# Side-chain swaps in a nanobody designed against urease subunit gamma

The target is urease subunit gamma: MQLTPREVEKLMIYTLSDVAFKRKARGLKLNYPEAVSIITETAMEGARDGKSVEDVMKEASKVLTKDDVMDGVADLIPNVQVEAIFTDGSRLVTVHDPIK

Starting nanobody, numbered sequentially along the chain: EVQLVESGGGVVQPGRSLRLSCAASGFPLIFYLNHWVRQAPGKGLEWIGNILAGFAKSYNPSLKSLVTISRDDSTNTLYLQMNSLRAEDTAIYYCARQSLLGGSAGGFDYWGKGTLVTVSS

Modelled complex:
């Protein structure tokens, strides 16, 4: 199987997010890249599911709480900007202050 | 050997734009979270933003409207586009790497030597 560079990049995000979700399900705290990957994947999947930009932003801002991440991680992520593919085209989604 | 080499700095007039480059060798940028950081004369380090796998970026809210981070995986190069430059953007600009799989909350494991940007009339 041969993947395009863009497909490889998507697989990297999904793989890291899968690891992060498994850690979260075990009650373990997430590091910075794990937290970013979950927020990103939530936005990408919401867009693919046909949700509006507003719904995607709302859901991505609720997927993690401060209790899900290592101390200090929430403060290091003031925003996450995701290029996501919606049913009507690519849009830039900015999730502000995503970990509360 | 892991190396990060910044370039593209120099003297630029206020209001102009500048694109900085960070050439990475010894590792593929796609497998790491990559950051831009700057240090103005006599000041501490200021985080500019980062990019994860080409799809996710984060920016310092005070700089978000002025900067764009991008990456070219075919050349393994990270970019910082800066627009509407001001005198206060005068600084040494560094790129830095952060491991995706490290056990710490966050921390950079490799830094470049920096490239100087001077914004003056």
């Amino acid at each position: 199987m041969q993947l395009t560079p863009r497909e490889v990049e998507k697989l990297m995000i999904y793989t890291l997010s899968d690891v992060a979700f498994k850690r979260k399900a075990r009650g373990l705290k997430l590091n910075y890249p794990e937290a970013v990957s979950i927020i990103t994947e939530t936005a990408m999947e919401g867009a693919r599911d046909g949700k509006s930009v507003e719904d995607v932003m709302k859901e991505a801002s609720k997927v993690l709480t401060k209790d899900d991440v290592m101390d200090g991680v929430a403060d290091l992520i003031p925003n996450v900007q995701v290029e996501a593919i919606f049913t009507d085209g690519s849009r830039l989604v900015t999730v502000h202050d995503p970990i509360k | 050997e892991v190396q990060l080499v910044e370039s593209g700095g120099g003297v630029v007039q206020p209001g102009r734009s500048l694109r900085l480059s960070c050439a990475a060798s010894g590792f593929p940028l796609i497998f790491y979270l990559n950051h831009w950081v700057r240090q103005a004369p006599g000041k501490g380090l200021e985080w500019i933003g980062n990019i994860l796998a080409g799809f996710a970026k984060s920016y310092n809210p005070s700089l978000k409207s002025l900067v764009t981070i991008s990456r070219d995986d075919s050349t393994n190069t990270l970019y910082l586009q800066m627009n509407s430059l001001r005198a206060e953007d005068t600084a040494i600009y560094y790129c830095a790497r952060q491991s995706l799989l490290g056990g710490s909350a966050g921390g950079f494991d490799y830094w470049g030597k920096g490239t100087l940007v001077t914004v003056s009339s």

All structures and effects on binding described here are computational predictions, not measurements.

## Around target Tyr32 and Pro33

Step 1 applies Gln98→Leu/Gly103→Trp to CDR3 of the starting binder, the initial reference, and is predicted to be deleterious. Originally, Gln98 only grazes target Tyr32 and Pro33, as Gly103 does target Met70. The variant cannot be placed reliably, so its contacts are unknown. The bulky indole may be hard to accommodate, but its effect cannot be separated from that of the leucine.

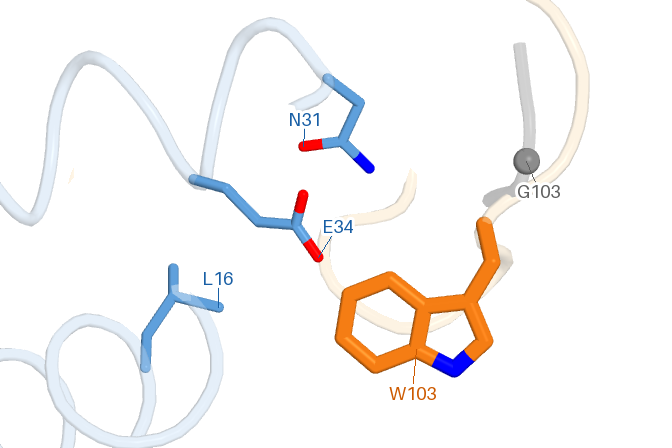
Gly103→Trp near target Leu16, Asn31 and Glu34 (blue), with the variant overlaid on the earlier pose, the old side chain in gray and the new one in orange. The close-ups each come from a single predicted structure, whose polar contacts are dashed; the text counts only contacts that most of the models share.

Step 2, Leu33→Gly/Leu52→Pro, is inferior by the score. In the reference, Leu33 of CDR1 rests against target Tyr32 and Pro33, while Leu52 of CDR2 meets target Ile13 and Val36. No dependable binding mode emerges for the variant. Glycine removes a nonpolar side chain and proline restricts the backbone, and either could undermine the fit.

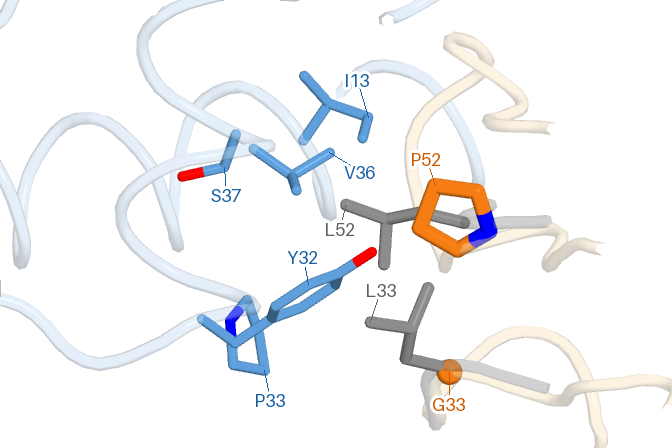
Leu52→Pro/Leu33→Gly overlaid on the earlier pose, with target Ile13, Tyr32, Pro33, Val36 and Ser37.

In step 3, Leu33→Ile/Leu52→Gln is predicted to be deleterious, and the starting design remains the reference. The complex is again too uncertain to interpret. Isoleucine branches closer to the backbone than leucine, and glutamine brings a polar amide to a position facing hydrocarbon side chains, so either may suit this nonpolar patch poorly.

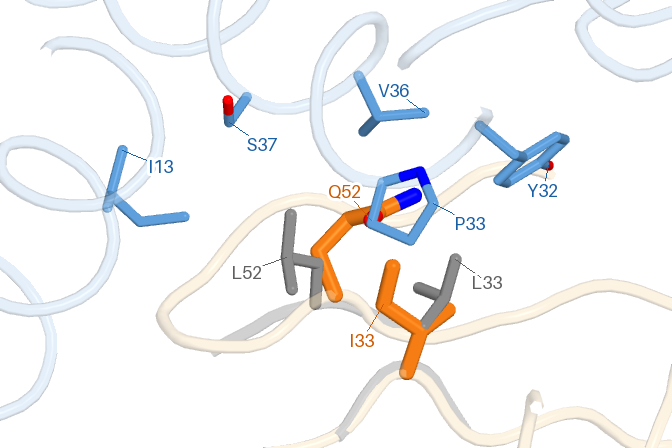
Leu52→Gln/Leu33→Ile overlaid on the earlier pose, with target Ile13, Tyr32, Pro33, Val36 and Ser37.

Step 4 introduces Gly103→Pro/Gly106→Ile in CDR3 and is far superior by the score. Gly106 has no consistent partner, whereas Ile106 lies against target Tyr32 and Leu76. Pro103, like the glycine, only brushes target Met70. Added hydrophobic burial is a plausible cause, as is a stiffer loop, and neither swap is tested alone. Both pass into the new reference.

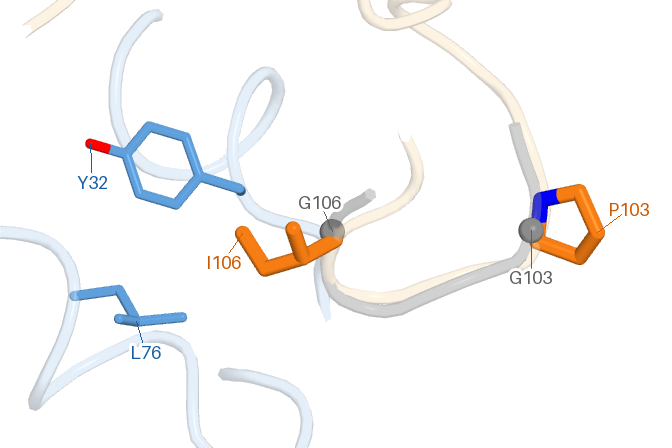
Gly106→Ile/Gly103→Pro, with target Tyr32 and Leu76.

## CDR2 and the target strand from Asn79 to Glu83

Step 5, Ala56→Val/Tyr59→Asn in CDR2, is predicted to be strongly beneficial and becomes the reference. Val56 keeps the contact with target Thr40 while offering more nonpolar surface. Asn59 retains the backbone hydrogen bond to target Asn79 and replaces tyrosine's packing against target Gln81 with side-chain hydrogen bonds to Asn79 and Gln81. Either swap could account for the gain.

Nearby, binder Ser58 gains a hydrogen bond to target Asn79, and binder Leu52 shifts from target Val36 to Met12. Binder Phe31 and Ala53 lose touch with target Met12 and Ile13, respectively.

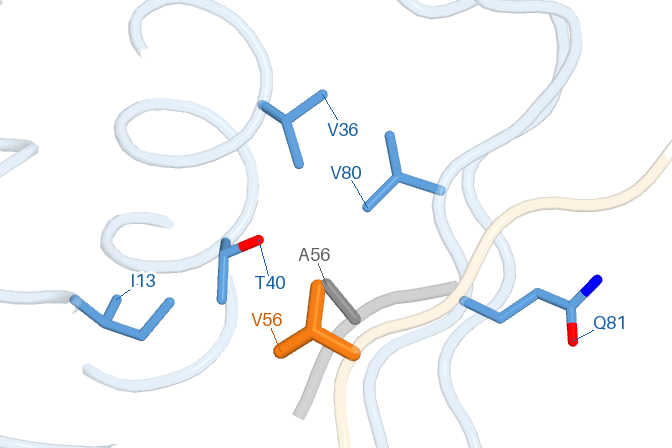
Ala56→Val, with target Ile13, Val36, Thr40, Val80 and Gln81.

Ser58→Ile/Leu101→Met, in step 6, is far inferior by the score. In the reference, Ser58 hydrogen-bonds to the backbone and side chain of target Asn79, and Leu101 of CDR3 leans on target Leu16. The variant has no trustworthy placement. Isoleucine lacks serine's hydroxyl, which may explain the result, although the more flexible methionine could contribute.

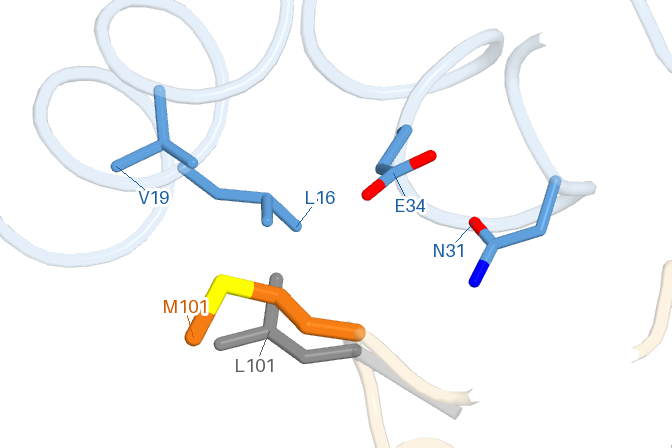
Leu101→Met, with target Leu16, Val19, Asn31 and Glu34.

Step 7 combines Lys57→Asn/Leu101→Ile and is predicted to be strongly deleterious. Asn57 preserves the main-chain pairing with target Gln81 and adds packing against it, but Ile101 gives up leucine's contact with target Leu16. Binder Leu52 also leaves target Met12, and binder Asn59 loses its side-chain bond to target Asn79. Leucine's shape may matter at position 101, though the paired swap leaves this open.

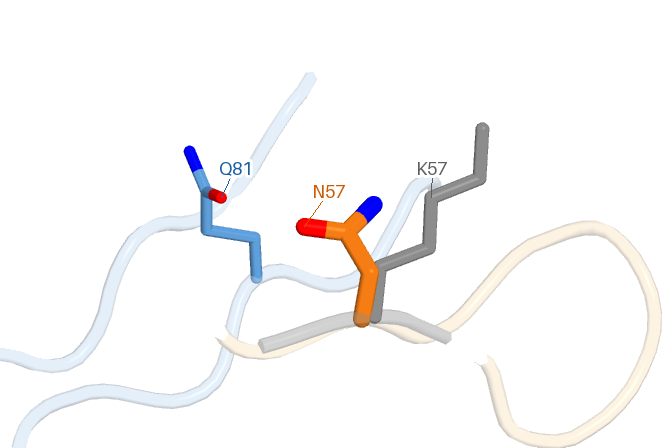
Lys57→Asn, with target Gln81.

With Phe31→Ile/Ser58→Glu, step 8 is markedly inferior by the score. Binder Phe31 sits against target Val8, while the smaller isoleucine only skims Val8 and Met12. Glu58 still bonds to the backbone of target Asn79 and spreads over Ile77, Pro78 and Asn79, but loses serine's bond to the Asn79 side chain. Binder Asn59 loses its side-chain bonds and framework Trp47 parts from target Pro78, although binder Leu52 regains target Val36. The longer, charged glutamate may be crowding its neighbours.

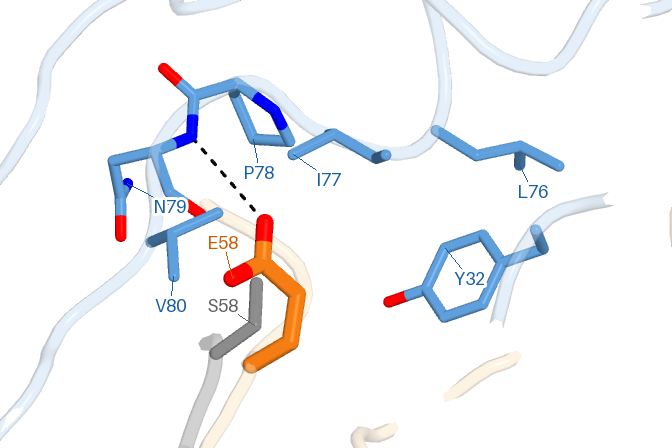
Ser58→Glu, with target Tyr32 and Leu76 through Val80.

## CDR1 and the neighbouring loops

Step 9, Ile30→Met in CDR1, is predicted to be neutral, so the reference is unchanged. Isoleucine touches target Pro5, Val8 and Glu9, whereas methionine reaches only Val8. Shedding these contacts has little apparent cost, which suggests that this position contributes modestly or that another nonpolar side chain serves equally well.

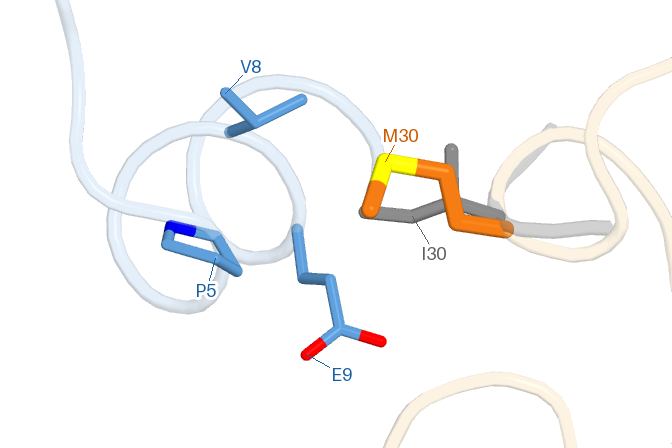
Ile30→Met, with target Pro5, Val8 and Glu9.

In step 10, Leu33→Met/Gly102→Asn is about level with the reference by the score and is not kept. Met33 maintains contact with target Tyr32 and Pro33 and extends to Val36. Asn102 preserves the hydrogen bond to target Asn31, which comes from the binder's backbone and so need not depend on the side chain. Binder Phe55 and Leu101 lose contact with target Glu9 and Leu16, respectively, perhaps offsetting any gain.

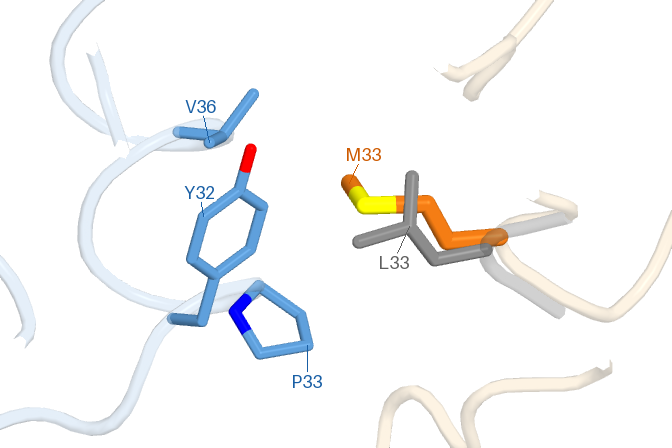
Leu33→Met, with target Tyr32, Pro33 and Val36.

Step 11, Asn59→Tyr/Gln98→Glu, is predicted to be neutral and is not carried forward. The restored tyrosine keeps the backbone bond to target Asn79 and trades side-chain hydrogen bonds for packing against Gln81. Glu98 meets target Pro33 as glutamine does. Binder Leu52 loses target Ile13, and binder Ser58 loses its bond to the Asn79 side chain. Tolerance of this reversal hints that Val56 matters more in step 5, but Glu98 could be masking a loss.

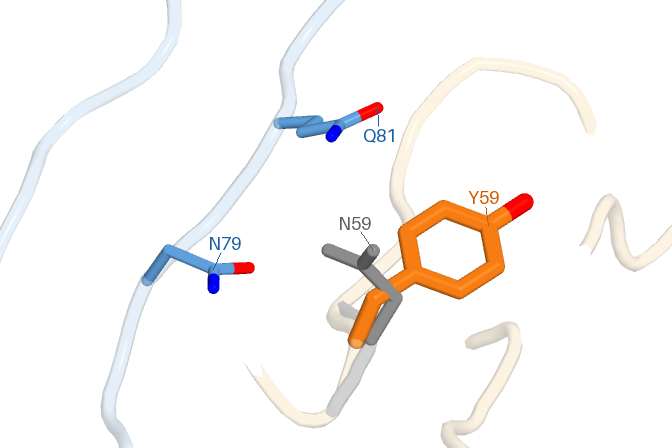
Asn59→Tyr, with target Asn79 and Gln81.

For step 12, Phe55→Tyr/Asn59→Arg, the predicted effect is strongly deleterious. Phe55 lies among target Arg6, Glu9, Lys10, Met44 and Glu83. Tyrosine keeps most of this packing and the main-chain bond to Glu83, adds Ile13, and exchanges packing against Lys10 for a hydrogen bond to its backbone. Arg59 retains only the backbone bond to target Asn79, and binder Leu52 leaves target Ile13. The cost may come from burying a hydroxyl or from placing a long, charged side chain beside the strand.

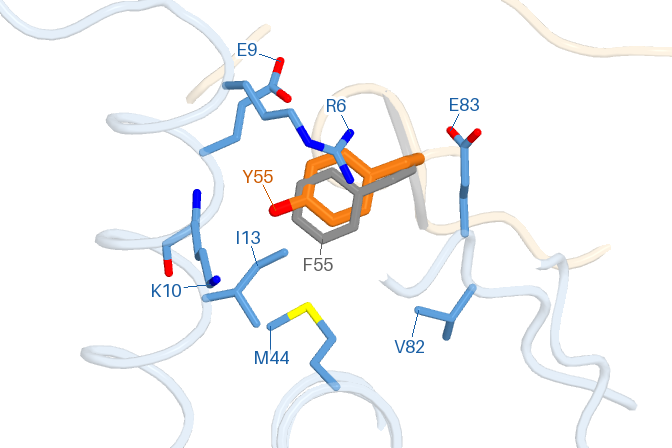
Phe55→Tyr, with target Arg6, Glu9, Lys10, Ile13, Met44, Val82 and Glu83.

## CDR3 and CDR2 beside the target's helices

Step 13, Ala105→Leu in CDR3, is inferior by the score. Alanine pairs its backbone with that of target Tyr32 and nestles against Met70. Leucine loses both interactions and touches target Val73 instead, while binder Phe55 stops packing against target Glu83. A small side chain probably lets the main chains approach closely enough to bond.

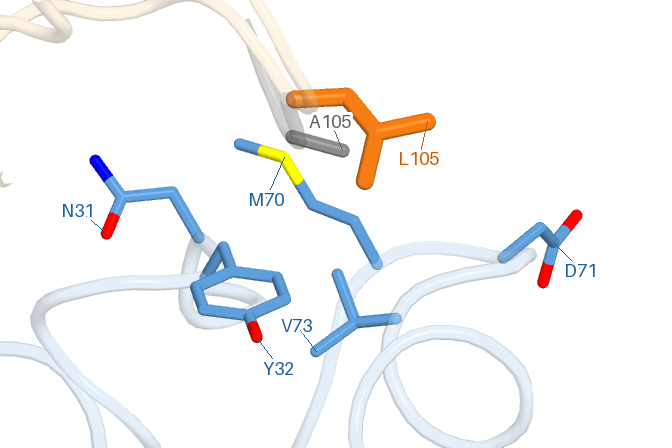
Ala105→Leu, with target Asn31, Tyr32, Met70, Asp71 and Val73.

Leu101→Lys, the sole swap of step 14, is predicted to be strongly deleterious. Leucine rests on target Leu16, whereas lysine finds no stable partner. Within CDR3, Leu100 also loses target Leu16 and Gln98 loses target Pro33. Further away, binder Phe31 gains target Met12 as binder Leu52 moves from it to Val36. Because step 10 loses the Leu101 contact without a net penalty, the likelier cause is a wider disturbance of the loop by a charge beside a nonpolar surface.

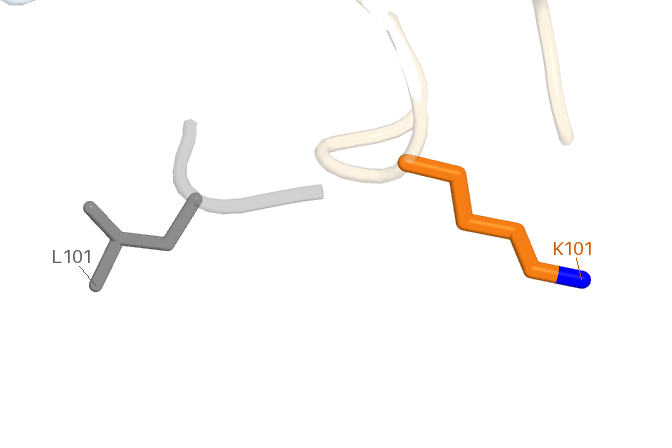
Leu101→Lys, with the old binder overlaid on the new pose and no target residue near enough to draw.

Step 15, Gly54→Ser in CDR2, is superior by the score and gives the new reference. Glycine bonds to target Glu9 through its backbone alone. Serine keeps that bond and adds a side-chain hydrogen bond to the same glutamate, although binder Leu52 loses target Met12. A hydroxyl is a good donor for a carboxylate, so the added bond is the probable source of the gain.

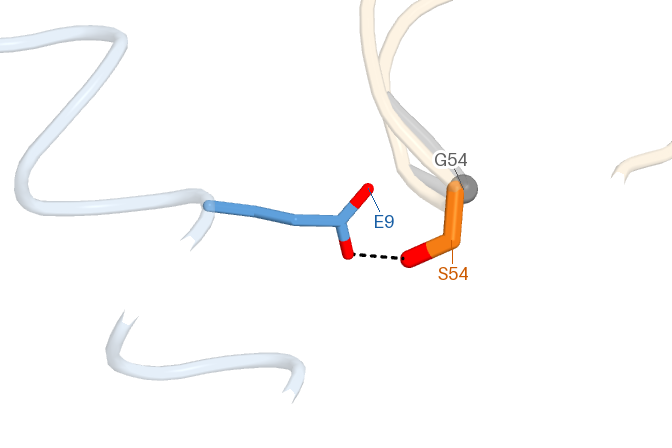
Gly54→Ser, with target Glu9.

Step 16 brings Val56→Phe/Ser99→Gly and is far inferior by the score. Phe56 abandons target Thr40 for Val36 and Val80, while binder position 99 stays in marginal contact with target Pro33. Binder Phe55 no longer packs against target Glu83, and hydrogen bonds disappear from binder Asn59 to target Gln81 and from binder Leu100 to target Asn31. New contacts of binder Phe31 and Leu100 with target Val8 and Met12, respectively, do not compensate. The ring may be too large for its site, or glycine may loosen CDR3.

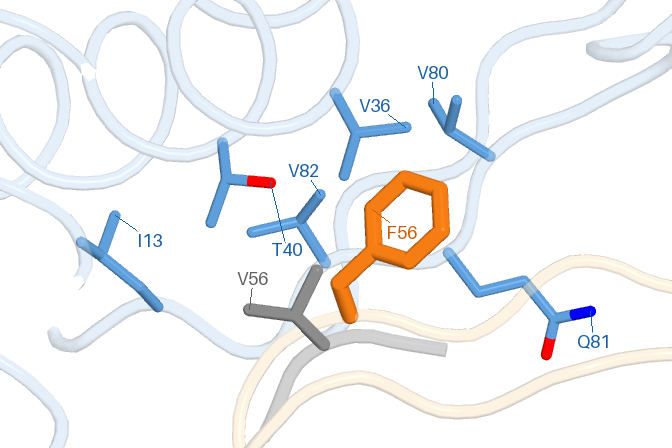
Val56→Phe, with target Ile13, Val36, Thr40 and Val80 through Val82.

## The interface as a whole

The best design is that of step 15, carrying Gly54→Ser/Ala56→Val/Tyr59→Asn/Gly103→Pro/Gly106→Ile. It is far superior to the starting nanobody by the score, and its interface is predicted with confidence.

Final sequence: EVQLVESGGGVVQPGRSLRLSCAASGFPLIFYLNHWVRQAPGKGLEWIGNILASFVKSNNPSLKSLVTISRDDSTNTLYLQMNSLRAEDTAIYYCARQSLLGPSAIGFDYWGKGTLVTVSS

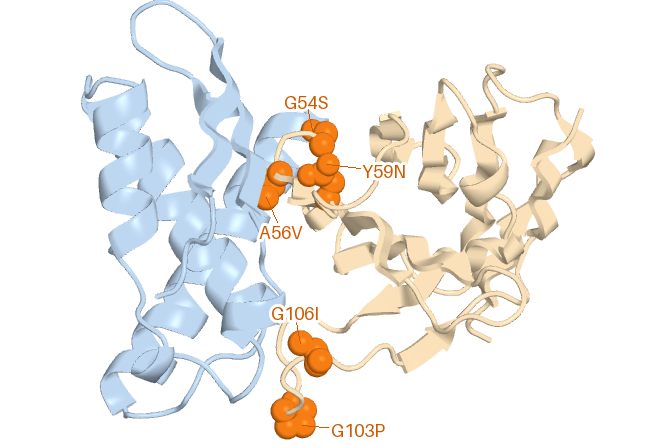
The final complex, with the target in pale blue, the binder in pale orange and side chains that differ from the start as orange spheres.

The predictions favor a CDR2 that follows the target strand, with the backbones of binder residues 55, 57 and 59 bonded to target Glu83, Gln81 and Asn79. The preferred side chains are a small hydrogen-bond donor at 54 for target Glu9, phenylalanine at 55, a compact nonpolar group at 56 for target Thr40, and serine at 58 for target Asn79. Position 59 appears to accept asparagine or tyrosine.

Elsewhere they favor nonpolar binder residues at 33 and 106 around target Tyr32 and at 52 against target Ile13, with leucines at 100 and 101 against target Leu16. A small residue suits binder position 105, and proline at 103 is favored in company with Ile106.

Single swaps argue against lysine at 101 and a bulky residue at 105. Paired swaps caution, less conclusively, against a ring at 56, larger residues at 58, proline or glutamine at 52, and Tyr55 together with Arg59. Added contacts tend not to improve predicted binding when existing hydrogen bonds are lost along the way.